Single replacements in an antibody Fv against a phage tail assembly protein

The target was a phage tail assembly protein from Betaproteobacteria: MEIQLQYPFTTAAGQKLSAVTIRRLKVKDLKAIGEQSGGSEVSLELNGVARMCNLVPEDLDEMDAADYQAVKARFLEFVGIKGKPAVGAEPAGEVVPDAAE

The starting Fv, numbered sequentially along each chain, was: VH: DVQLQESGPSLVKPSQTLSLTCSVTGDSISVKVLSWIRKFPGNRLEYMGYVAKGDYTYYNPSLKSRISITRDTSKNQYYLDLNSVTTEDTATYYCANRALDYWGQGTLVTVSA VL: DIVLTQSPATLSVTPGNSVSLSCRASQSNDNDIHWYQQKSHESPRLLIKATSELESGIPSRFSGSGSGTDFTLSINSVETEDFGMYFCQQVHQNVHTFGGGTKLEIK

The two are predicted to dock like this:
Amino acid sequence: MEIQLQYPFTTAAGQKLSAVTIRRLKVKDLKAIGEQSGGSEVSLELNGVARMCNLVPEDLDEMDAADYQAVKARFLEFVGIKGKPAVGAEPAGEVVPDAAE
Amino acid sequence: DVQLQESGPSLVKPSQTLSLTCSVTGDSISVKVLSWIRKFPGNRLEYMGYVAKGDYTYYNPSLKSRISITRDTSKNQYYLDLNSVTTEDTATYYCANRALDYWGQGTLVTVSA
Amino acid sequence: DIVLTQSPATLSVTPGNSVSLSCRASQSNDNDIHWYQQKSHESPRLLIKATSELESGIPSRFSGSGSGTDFTLSINSVETEDFGMYFCQQVHQNVHTFGGGTKLEIK
């Protein structure tokens, strides 16, 4: 599965990306993301987006913010998460409500 | 600046596990991802994989799950374990950051009976 | 599944002359090539990133060019400290690939 980027960028490893290849996540991925994130919603979303793309958070630093929001929306859809974060942070990239009600 | 230093045994017997340590000093917080690379006799380089915060790992498929890369944040140390080694694993082993612009000095490991 | 082929395997040059080192990718893609130098008993050193971007602290006599499958590292007026191994490298679809290297040696 691919998401085309409006603004191609280069990862921290030096790979130029015009699209990100994404995969579906399993419960073991959610456990790892949670342990990695320490309860912060911003960190949870960043680590989750990176993991969905088979990247590390450092690789996303040069991604355009609008492209990041589009990719994050897919992450939230894949994990069925809508609405508020657990630790008082504002929901980021809540652009389209999930059809799940 | 950051400094990377490999350490471990210089001689390992076939079928054993090769275990190396990468120690990070200086601006150690700037190293968020630690890579392992090896150079074979004959100057061929192979990227082995990396570890990031948590259990975020990438392993070169050529290593067929023989590889494990781990870290101990309390010691600013990263570890390479390569199981079931053969003489084909004789190489100089390097640790490096994500961008491969900071490298350790390398350590030669010989696999020999 | 990318193979990087460097040529020549060995290049003998008199200091002061200029040289070009070739890196050829087995497939055309949009990815850049990175160039590394490794001198005897030293670690690899990044010279050129993203095909043509000179890394900080690298002498301006080094330059990189190319696209598609054909990439070149050029050294204008080779100095004695330039002798050693040169590697190209690419990351494509999370696969890190190095070329086989070119040895630059004194003629």
């Amino acid at each position: 599965m691919e998401i085309q980027l409006q603004y191609p960028f280069t990862t921290a490893a030096g790979q130029k990306l015009s699209a990100v290849t994404i995969r579906r996540l399993k419960v073991k991925d959610l456990k790892a993301i949670g342990e990695q994130s320490g309860g912060s919603e911003v960190s949870l979303e960043l680590n989750g987006v990176a993991r969905m793309c088979n990247l590390v958070p450092e690789d996303l630093d040069e991604m355009d913010a609008a492209d990041y929001q589009a990719v994050k929306a897919r992450f939230l859809e894949f994990v069925g998460i809508k609405g508020k974060p657990a630790v008082g942070a504002e929901p980021a990239g809540e652009v389209v409500p999930d059809a799940a009600e | 600046d950051v400094q990377l230093q490999e350490s471990g045994p210089s001689l390992v017997k076939p079928s054993q596990t090769l275990s190396l340590t990468c120690s990070v000093t200086g601006d150690s917080i700037s190293v968020k991802v630690l890579s392992w690379i090896r150079k074979f006799p004959g100057n061929r380089l192979e990227y082995m994989g990396y570890v990031a915060k948590g259990d975020y790992t990438y392993y070169n498929p050529s290593l067929k799950s023989r590889i494990s890369i781990t870290r101990d944040t309390s010691k600013n140390q990263y570890y390479l374990d390569l199981n079931s080694v053969t003489t084909e694993d004789t190489a100089t082993y390097y640790c490096a950051n994500r961008a491969l612009d900071y490298w350790g000095q390398g350590t030669l490991v010989t696999v020999s009976a | 599944d990318i193979v990087l082929t460097q040529s020549p395997a060995t290049l003998s040059v008199t200091p002061g002359n200029s040289v070009s080192l070739s890196c050829r990718a087995s497939q055309s893609n949009d990815n850049d090539i990175h160039w590394y130098q490794q001198k005897s008993h030293e670690s690899p050193r990044l010279l050129i990133k993203a095909t043509s971007e000179l890394e900080s602290g690298i002498p301006s006599r080094f330059s990189g060019s190319g696209s598609g499958t054909d990439f070149t590292l050029s050294i204008n007026s080779v100095e004695t400290e330039d002798f050693g191994m040169y590697f190209c490298q690419q990351v494509h679809q999370n696969v890190h690939t190095f070329g086989g290297g070119t040895k630059l040696e004194i003629k």

All structures here were predicted, and every judgment of binding was computed from them rather than measured.

The first step was heavy Gly54→Thr in CDR-H2, where the glycine only grazed target Gln36. The variant was a poorer predicted binder, and the starting design remained the incumbent. It could not be placed on the target with confidence, so there were no new contacts to read. Glycine allows backbone angles that a β-branched residue resists, and the loop may have needed that freedom.

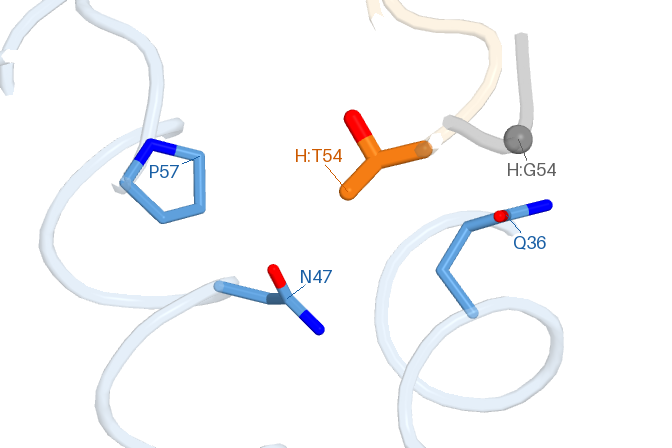
Heavy Gly54→Thr, with the old residue in gray, the new side chain in orange, and target Gln36, Asn47 and Pro57 in blue. Dashes in these pictures mark polar contacts in a single prediction; the description keeps to bonds found in a majority of the models.

Next door, heavy Asp55→Ser replaced a residue that had no consistent contact with the target. Predicted binding was essentially unchanged, and the aspartate stayed. The serine found no partner either, which suggested that the charge here mattered little to the interface.

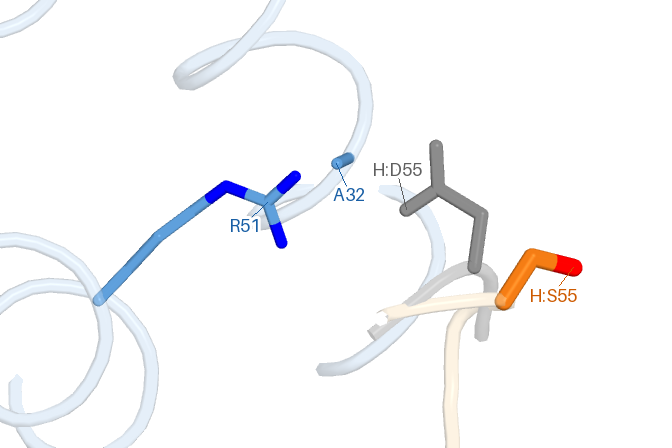
Heavy Asp55→Ser, shown with target Ala32 and Arg51.

In CDR-L3, light Gln93→His changed a residue that just brushed target Gln15. The variant was expected to bind about as well as the incumbent and was not kept. Histidine made the same glancing contact, so its ring apparently found no additional surface to cover.

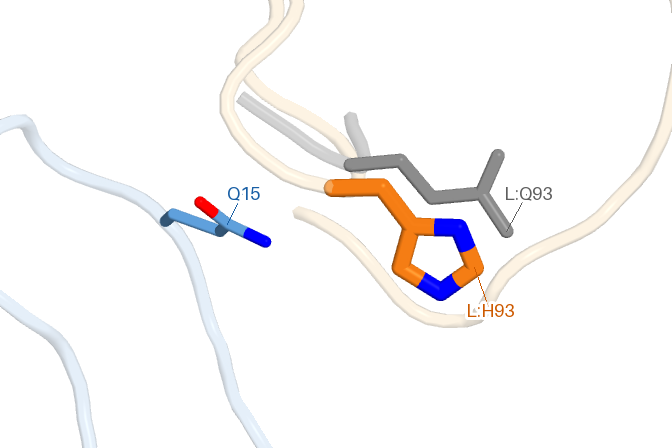
Light Gln93→His, shown with target Gln15.

Light Gln93→Asn then shortened that glutamine, at the edge of target Gln15, by a methylene. This brought neither a predicted gain nor a loss, and the glutamine was retained. The pose shifted, yet the asparagine still only skimmed target Gln15. With glutamine, histidine and asparagine all faring alike, the side chain probably contributed little.

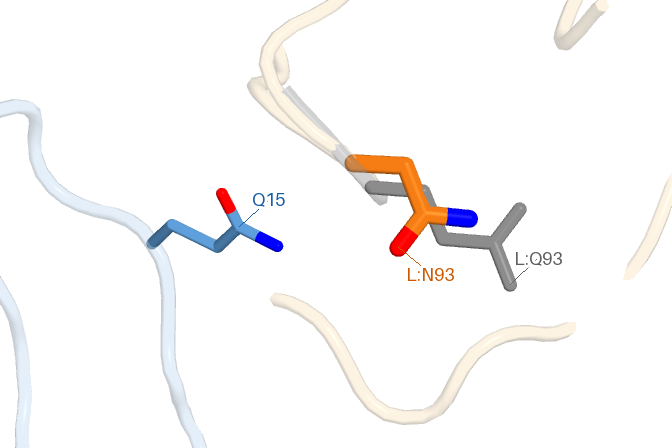
Light Gln93→Asn, shown with target Gln15.

Heavy Arg98→Asn altered CDR-H3, where the arginine lay against target Ala12, Ala13 and Val56 and formed a salt bridge with target Asp59. Predicted binding held about level, so the incumbent stood. The asparagine kept contact with both alanines and hydrogen-bonded to Asp59. It no longer reached target Val56, but heavy Ala52 now did. A neutral hydrogen bond, perhaps aided by that new packing, seemed able to stand in for the ion pair.

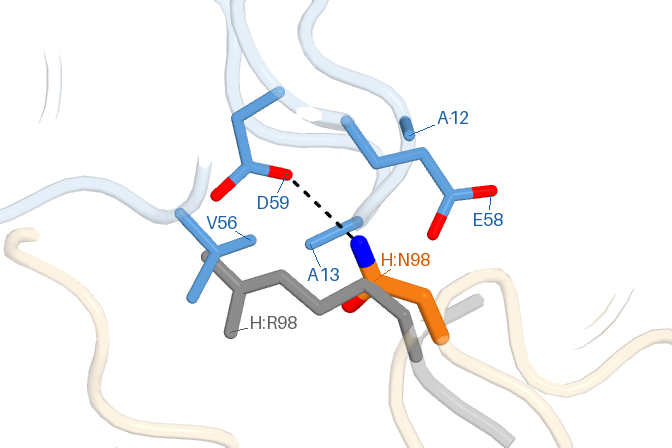
Heavy Arg98→Asn, shown with target Ala12, Ala13, Val56, Glu58 and Asp59.

The next step was light Asp32→Pro in CDR-L1, where the aspartate made marginal contact with target Lys16. The variant was a better predicted binder and became the incumbent. The proline only grazed target Gly14 and Lys16, too little to explain the result. Its ring restricts the backbone, so it may have steadied the loop in a shape suited to the target strand that runs from Gly14 to Lys16.

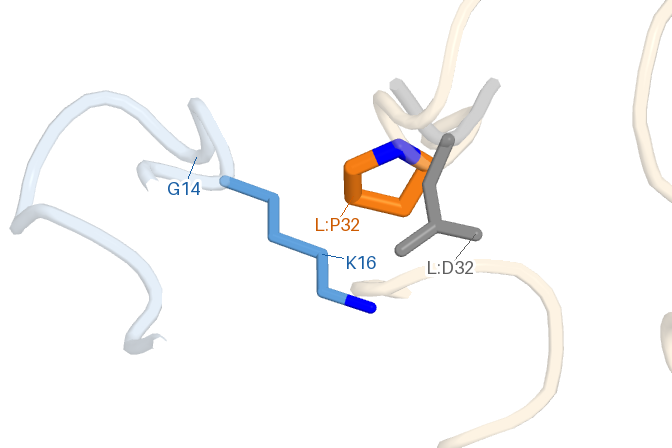
Light Asp32→Pro, shown with target Gly14 and Lys16.

With that proline in place, light Val91→Phe enlarged a CDR-L3 residue that rested against target Gln15. The result was a large predicted loss, and the valine was kept. No reliable pose emerged. The likeliest reading was that the space beside the target strand suited a compact side chain and did not readily accommodate a phenyl ring.

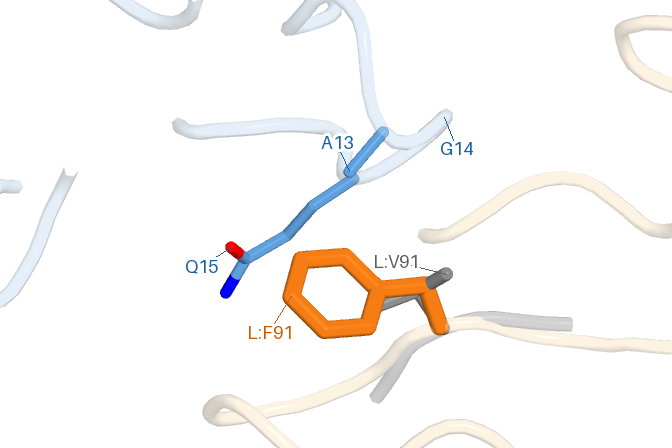
Light Val91→Phe, shown with target Ala13, Gly14 and Gln15.

Light Val91→Arg exchanged the same valine, with its contact to target Gln15, for a long, charged residue. This was expected to hurt badly, and the incumbent stayed. Again the complex could not be modelled with confidence. Arginine and phenylalanine differ greatly in chemistry but both are much larger than valine, which pointed to size as the shared problem. Burying a charge may have added to it.

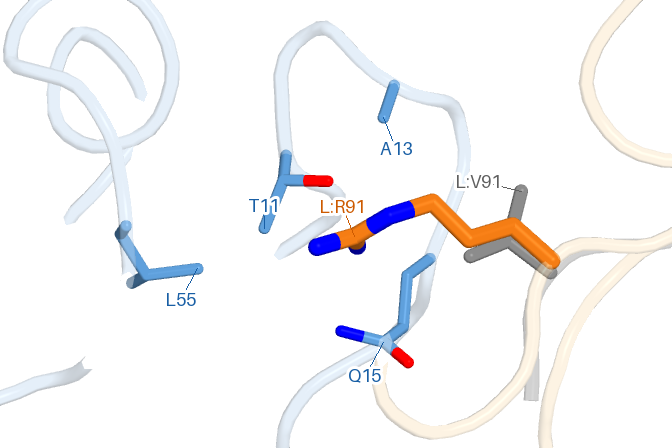
Light Val91→Arg laid onto the earlier design's pose, with target Thr11, Ala13, Gln15 and Leu55.

Heavy Lys53→Glu reversed a charge in CDR-H2. The lysine lay against target Gln36, a helix residue, and hydrogen-bonded to it through its own backbone. The replacement was a predicted gain and was carried forward with light Pro32. Glutamate kept the same interactions with Gln36, while heavy Tyr56 lost its contact with target Val56, so the contacts did not account for the improvement. Longer-range electrostatics might have, since this loop also lay near target Arg51, but no new salt bridge appeared.

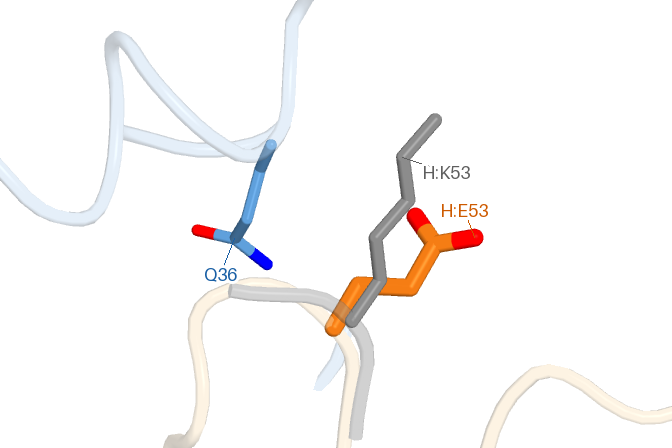
Heavy Lys53→Glu, shown with target Gln36.

In CDR-H1, heavy Val33→Tyr replaced a valine in hydrophobic contact with target Val56. The variant was expected to be a much weaker binder and was set aside. The tyrosine still touched Val56, and it also lay against target Glu58 and hydrogen-bonded to that residue's backbone. However, the backbone hydrogen bond from heavy Glu53 to target Gln36 disappeared. The larger ring probably won its local contacts at the expense of how the rest of the heavy chain sat.

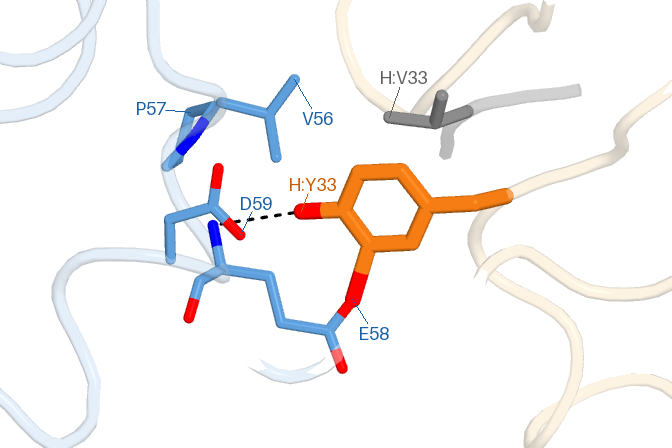
Heavy Val33→Tyr, shown with target Val56, Pro57, Glu58 and Asp59.

Light Asn31→Thr changed a CDR-L1 residue that, in the incumbent, hydrogen-bonded to the backbone of target Lys16. It gave a far poorer predicted binder, so the asparagine remained. The pose was too uncertain to interpret. Threonine can form hydrogen bonds too, but its hydroxyl sits closer to the main chain than the asparagine amide does, and it may have lacked the reach or the angle.

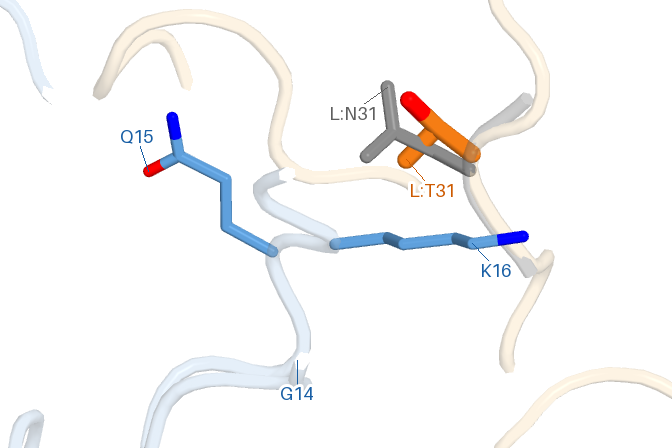
Light Asn31→Thr, shown with target Gly14, Gln15 and Lys16.

Light Asn31→Tyr put an aromatic ring in place of the same amide that bonded to the target Lys16 backbone. The predicted loss was large, and the incumbent was unchanged. This variant also lacked a trustworthy pose. Since both a short and a long hydroxyl-bearing residue fared badly, the position seemed to depend on the particular length and geometry of asparagine. A backbone partner in a strand has little freedom to move and meet a different side chain.

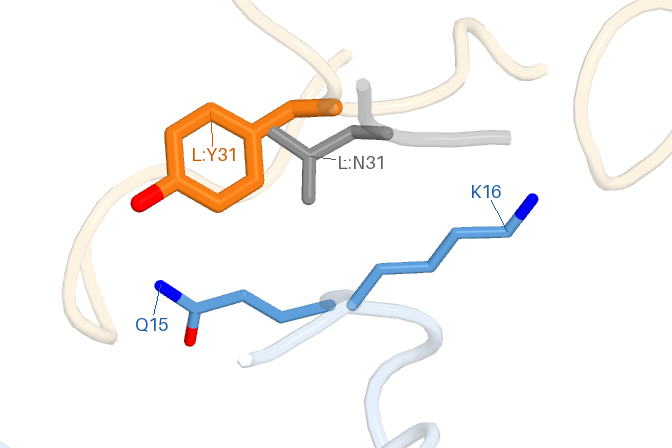
Light Asn31→Tyr, shown with target Gln15 and Lys16.

Heavy Arg98→Ser returned to CDR-H3. By now the arginine touched target Glu58 as well as Ala12, Ala13 and Val56, and it still formed the salt bridge with Asp59. The serine variant was expected to be a far weaker binder and was dropped. It gave no dependable placement on the target. Asparagine had been tolerated here, although in an earlier incumbent, so loss of charge alone was an unlikely explanation. More plausibly, serine was too short to cover the target alanines and reach Asp59 at once.

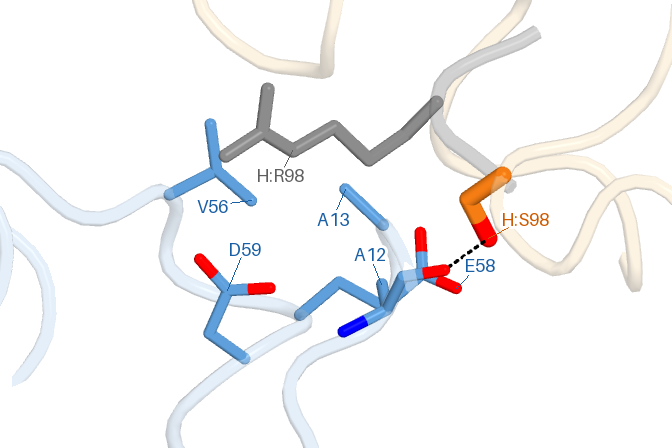
Heavy Arg98→Ser, shown with target Ala12, Ala13, Val56, Glu58 and Asp59.

Heavy Tyr56→Gln replaced a CDR-H2 tyrosine that leaned on target Arg51. This was expected to help, and the variant became the incumbent. The glutamine gave up that contact and hydrogen-bonded to the backbone of target Leu55, while heavy Glu53 lost its backbone hydrogen bond to target Gln36. Loops often leave backbone groups available for bonding, and a flexible amide that reached one beside target Val56 was apparently worth more than the interactions surrendered.

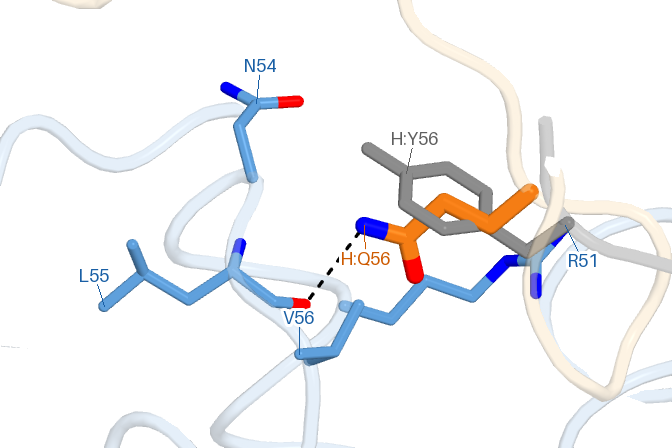
Heavy Tyr56→Gln, shown with target Arg51, Asn54, Leu55 and Val56.

Light Val91→Phe was then tried on this new incumbent, in which the valine still sat against target Gln15. The variant was a much poorer predicted binder and was not kept. This time the pose could be read, and the ring contacted target Ala13 and Gln15. Meanwhile the backbones of light Gln93 and Asn94 lost their hydrogen bonds to target Gln15, and heavy Arg98 came away from target Ala12. The extra bulk seemed to pry CDR-L3 off the strand, consistent with both earlier replacements at this position.

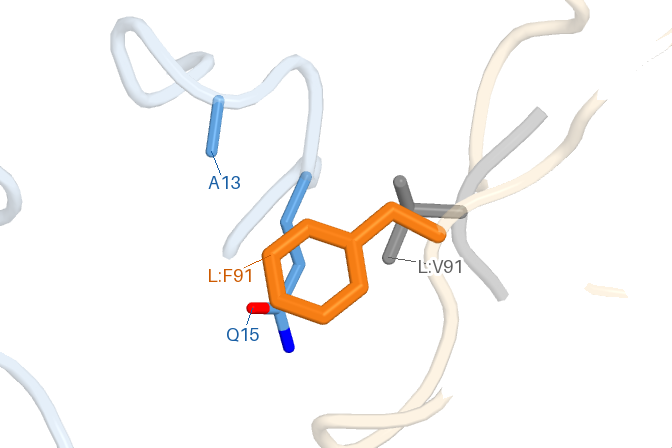
Light Val91→Phe, shown with target Ala13 and Gln15.

Heavy Arg98→Tyr replaced the arginine that spanned target Ala12, Ala13, Val56 and Glu58 and paired with Asp59. There was no appreciable change in predicted binding, and the arginine stayed. The tyrosine covered the same residues, and it both lay against target Asp59 and hydrogen-bonded to it. Taken with asparagine and serine, this suggested that the position needed enough bulk to meet the target alanines and a polar group within reach of Asp59, with the charge optional.

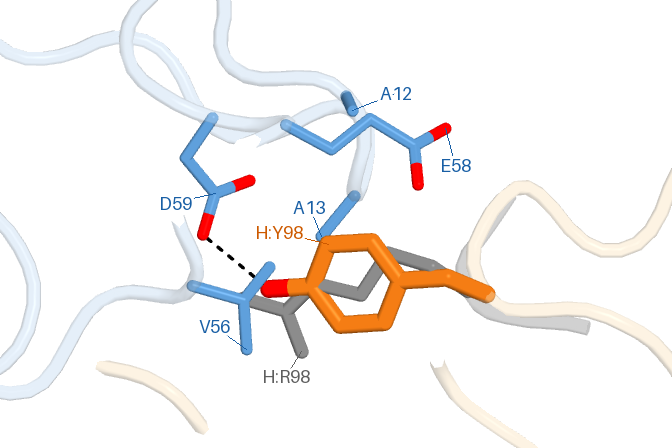
Heavy Arg98→Tyr, shown with target Ala12, Ala13, Val56, Glu58 and Asp59.

Heavy Leu34→Trp enlarged a CDR-H1 residue that made no persistent contact with the target. It produced a large predicted loss, and the leucine was retained. The tryptophan did not engage the target either, but the interface rearranged. Heavy Val33 gained a backbone hydrogen bond to target Glu58, and heavy Ala52 met target Val56. Against that, heavy Glu53 left target Gln36, heavy Arg98 left target Val56, and light Asn94 lost a hydrogen bond to target Gln15. This position usually points into the core of the domain, so the indole probably displaced the binding loops from beneath.

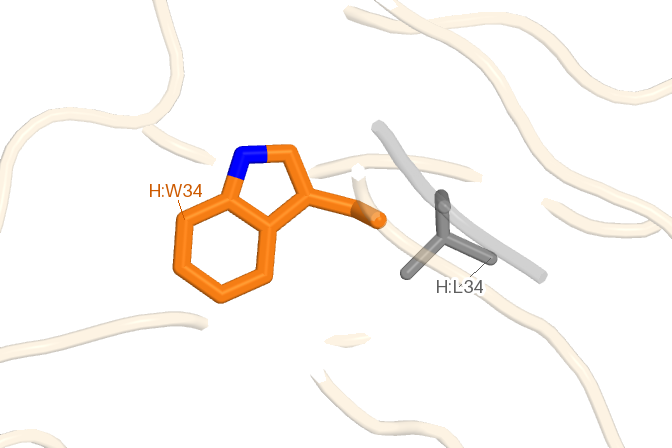
Heavy Leu34→Trp, with no target residue close enough to be drawn.

The best design overall therefore carried light Asp32→Pro, heavy Lys53→Glu and heavy Tyr56→Gln. It was a far better predicted binder than the starting Fv, although its interface was modelled with only moderate confidence.

Its sequence was: VH: DVQLQESGPSLVKPSQTLSLTCSVTGDSISVKVLSWIRKFPGNRLEYMGYVAEGDQTYYNPSLKSRISITRDTSKNQYYLDLNSVTTEDTATYYCANRALDYWGQGTLVTVSA VL: DIVLTQSPATLSVTPGNSVSLSCRASQSNDNPIHWYQQKSHESPRLLIKATSELESGIPSRFSGSGSGTDFTLSINSVETEDFGMYFCQQVHQNVHTFGGGTKLEIK

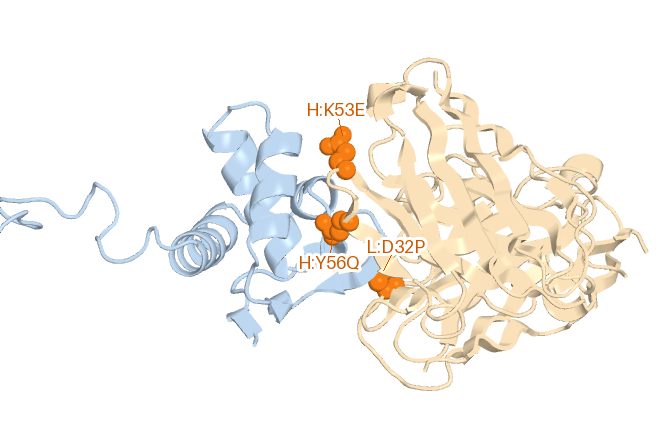
The whole final complex, with the target in pale blue, the binder in pale orange, and the side chains that differ from the start as orange spheres.

The predictions favored a binder that held two parts of this target together: the stretch from Ala12 to Lys16, and the loop and helix from Leu55 to Asp59. Along the first, the light chain relied largely on hydrogen bonds. Light Asn31 and His34 bonded to the backbone of target Lys16 and Gly14 respectively, while the backbones of light Gln93 and Asn94, along with the Asn94 side chain, engaged target Gln15. The preferred residues were asparagine at light 31, proline at light 32 and a compact valine at light 91. The side chain at light 93 mattered little among those tried.

On the heavy chain, the favored arrangement had Val33 and Tyr50 against target Val56, glutamate rather than lysine at position 53 beside target Gln36, and a glutamine at position 56 reaching the backbone of target Leu55. Heavy 98 bridged the two target regions, and arginine, asparagine or tyrosine each served there by covering target Ala12 and Ala13 while bonding to Asp59.

The predictions argued against shrinking heavy 98 to serine, putting threonine at heavy Gly54, and trading light Asn31 for threonine or tyrosine. They also consistently disfavored added bulk at light Val91, heavy Val33 and heavy Leu34, where any new contacts came with the loss of established ones elsewhere in the interface.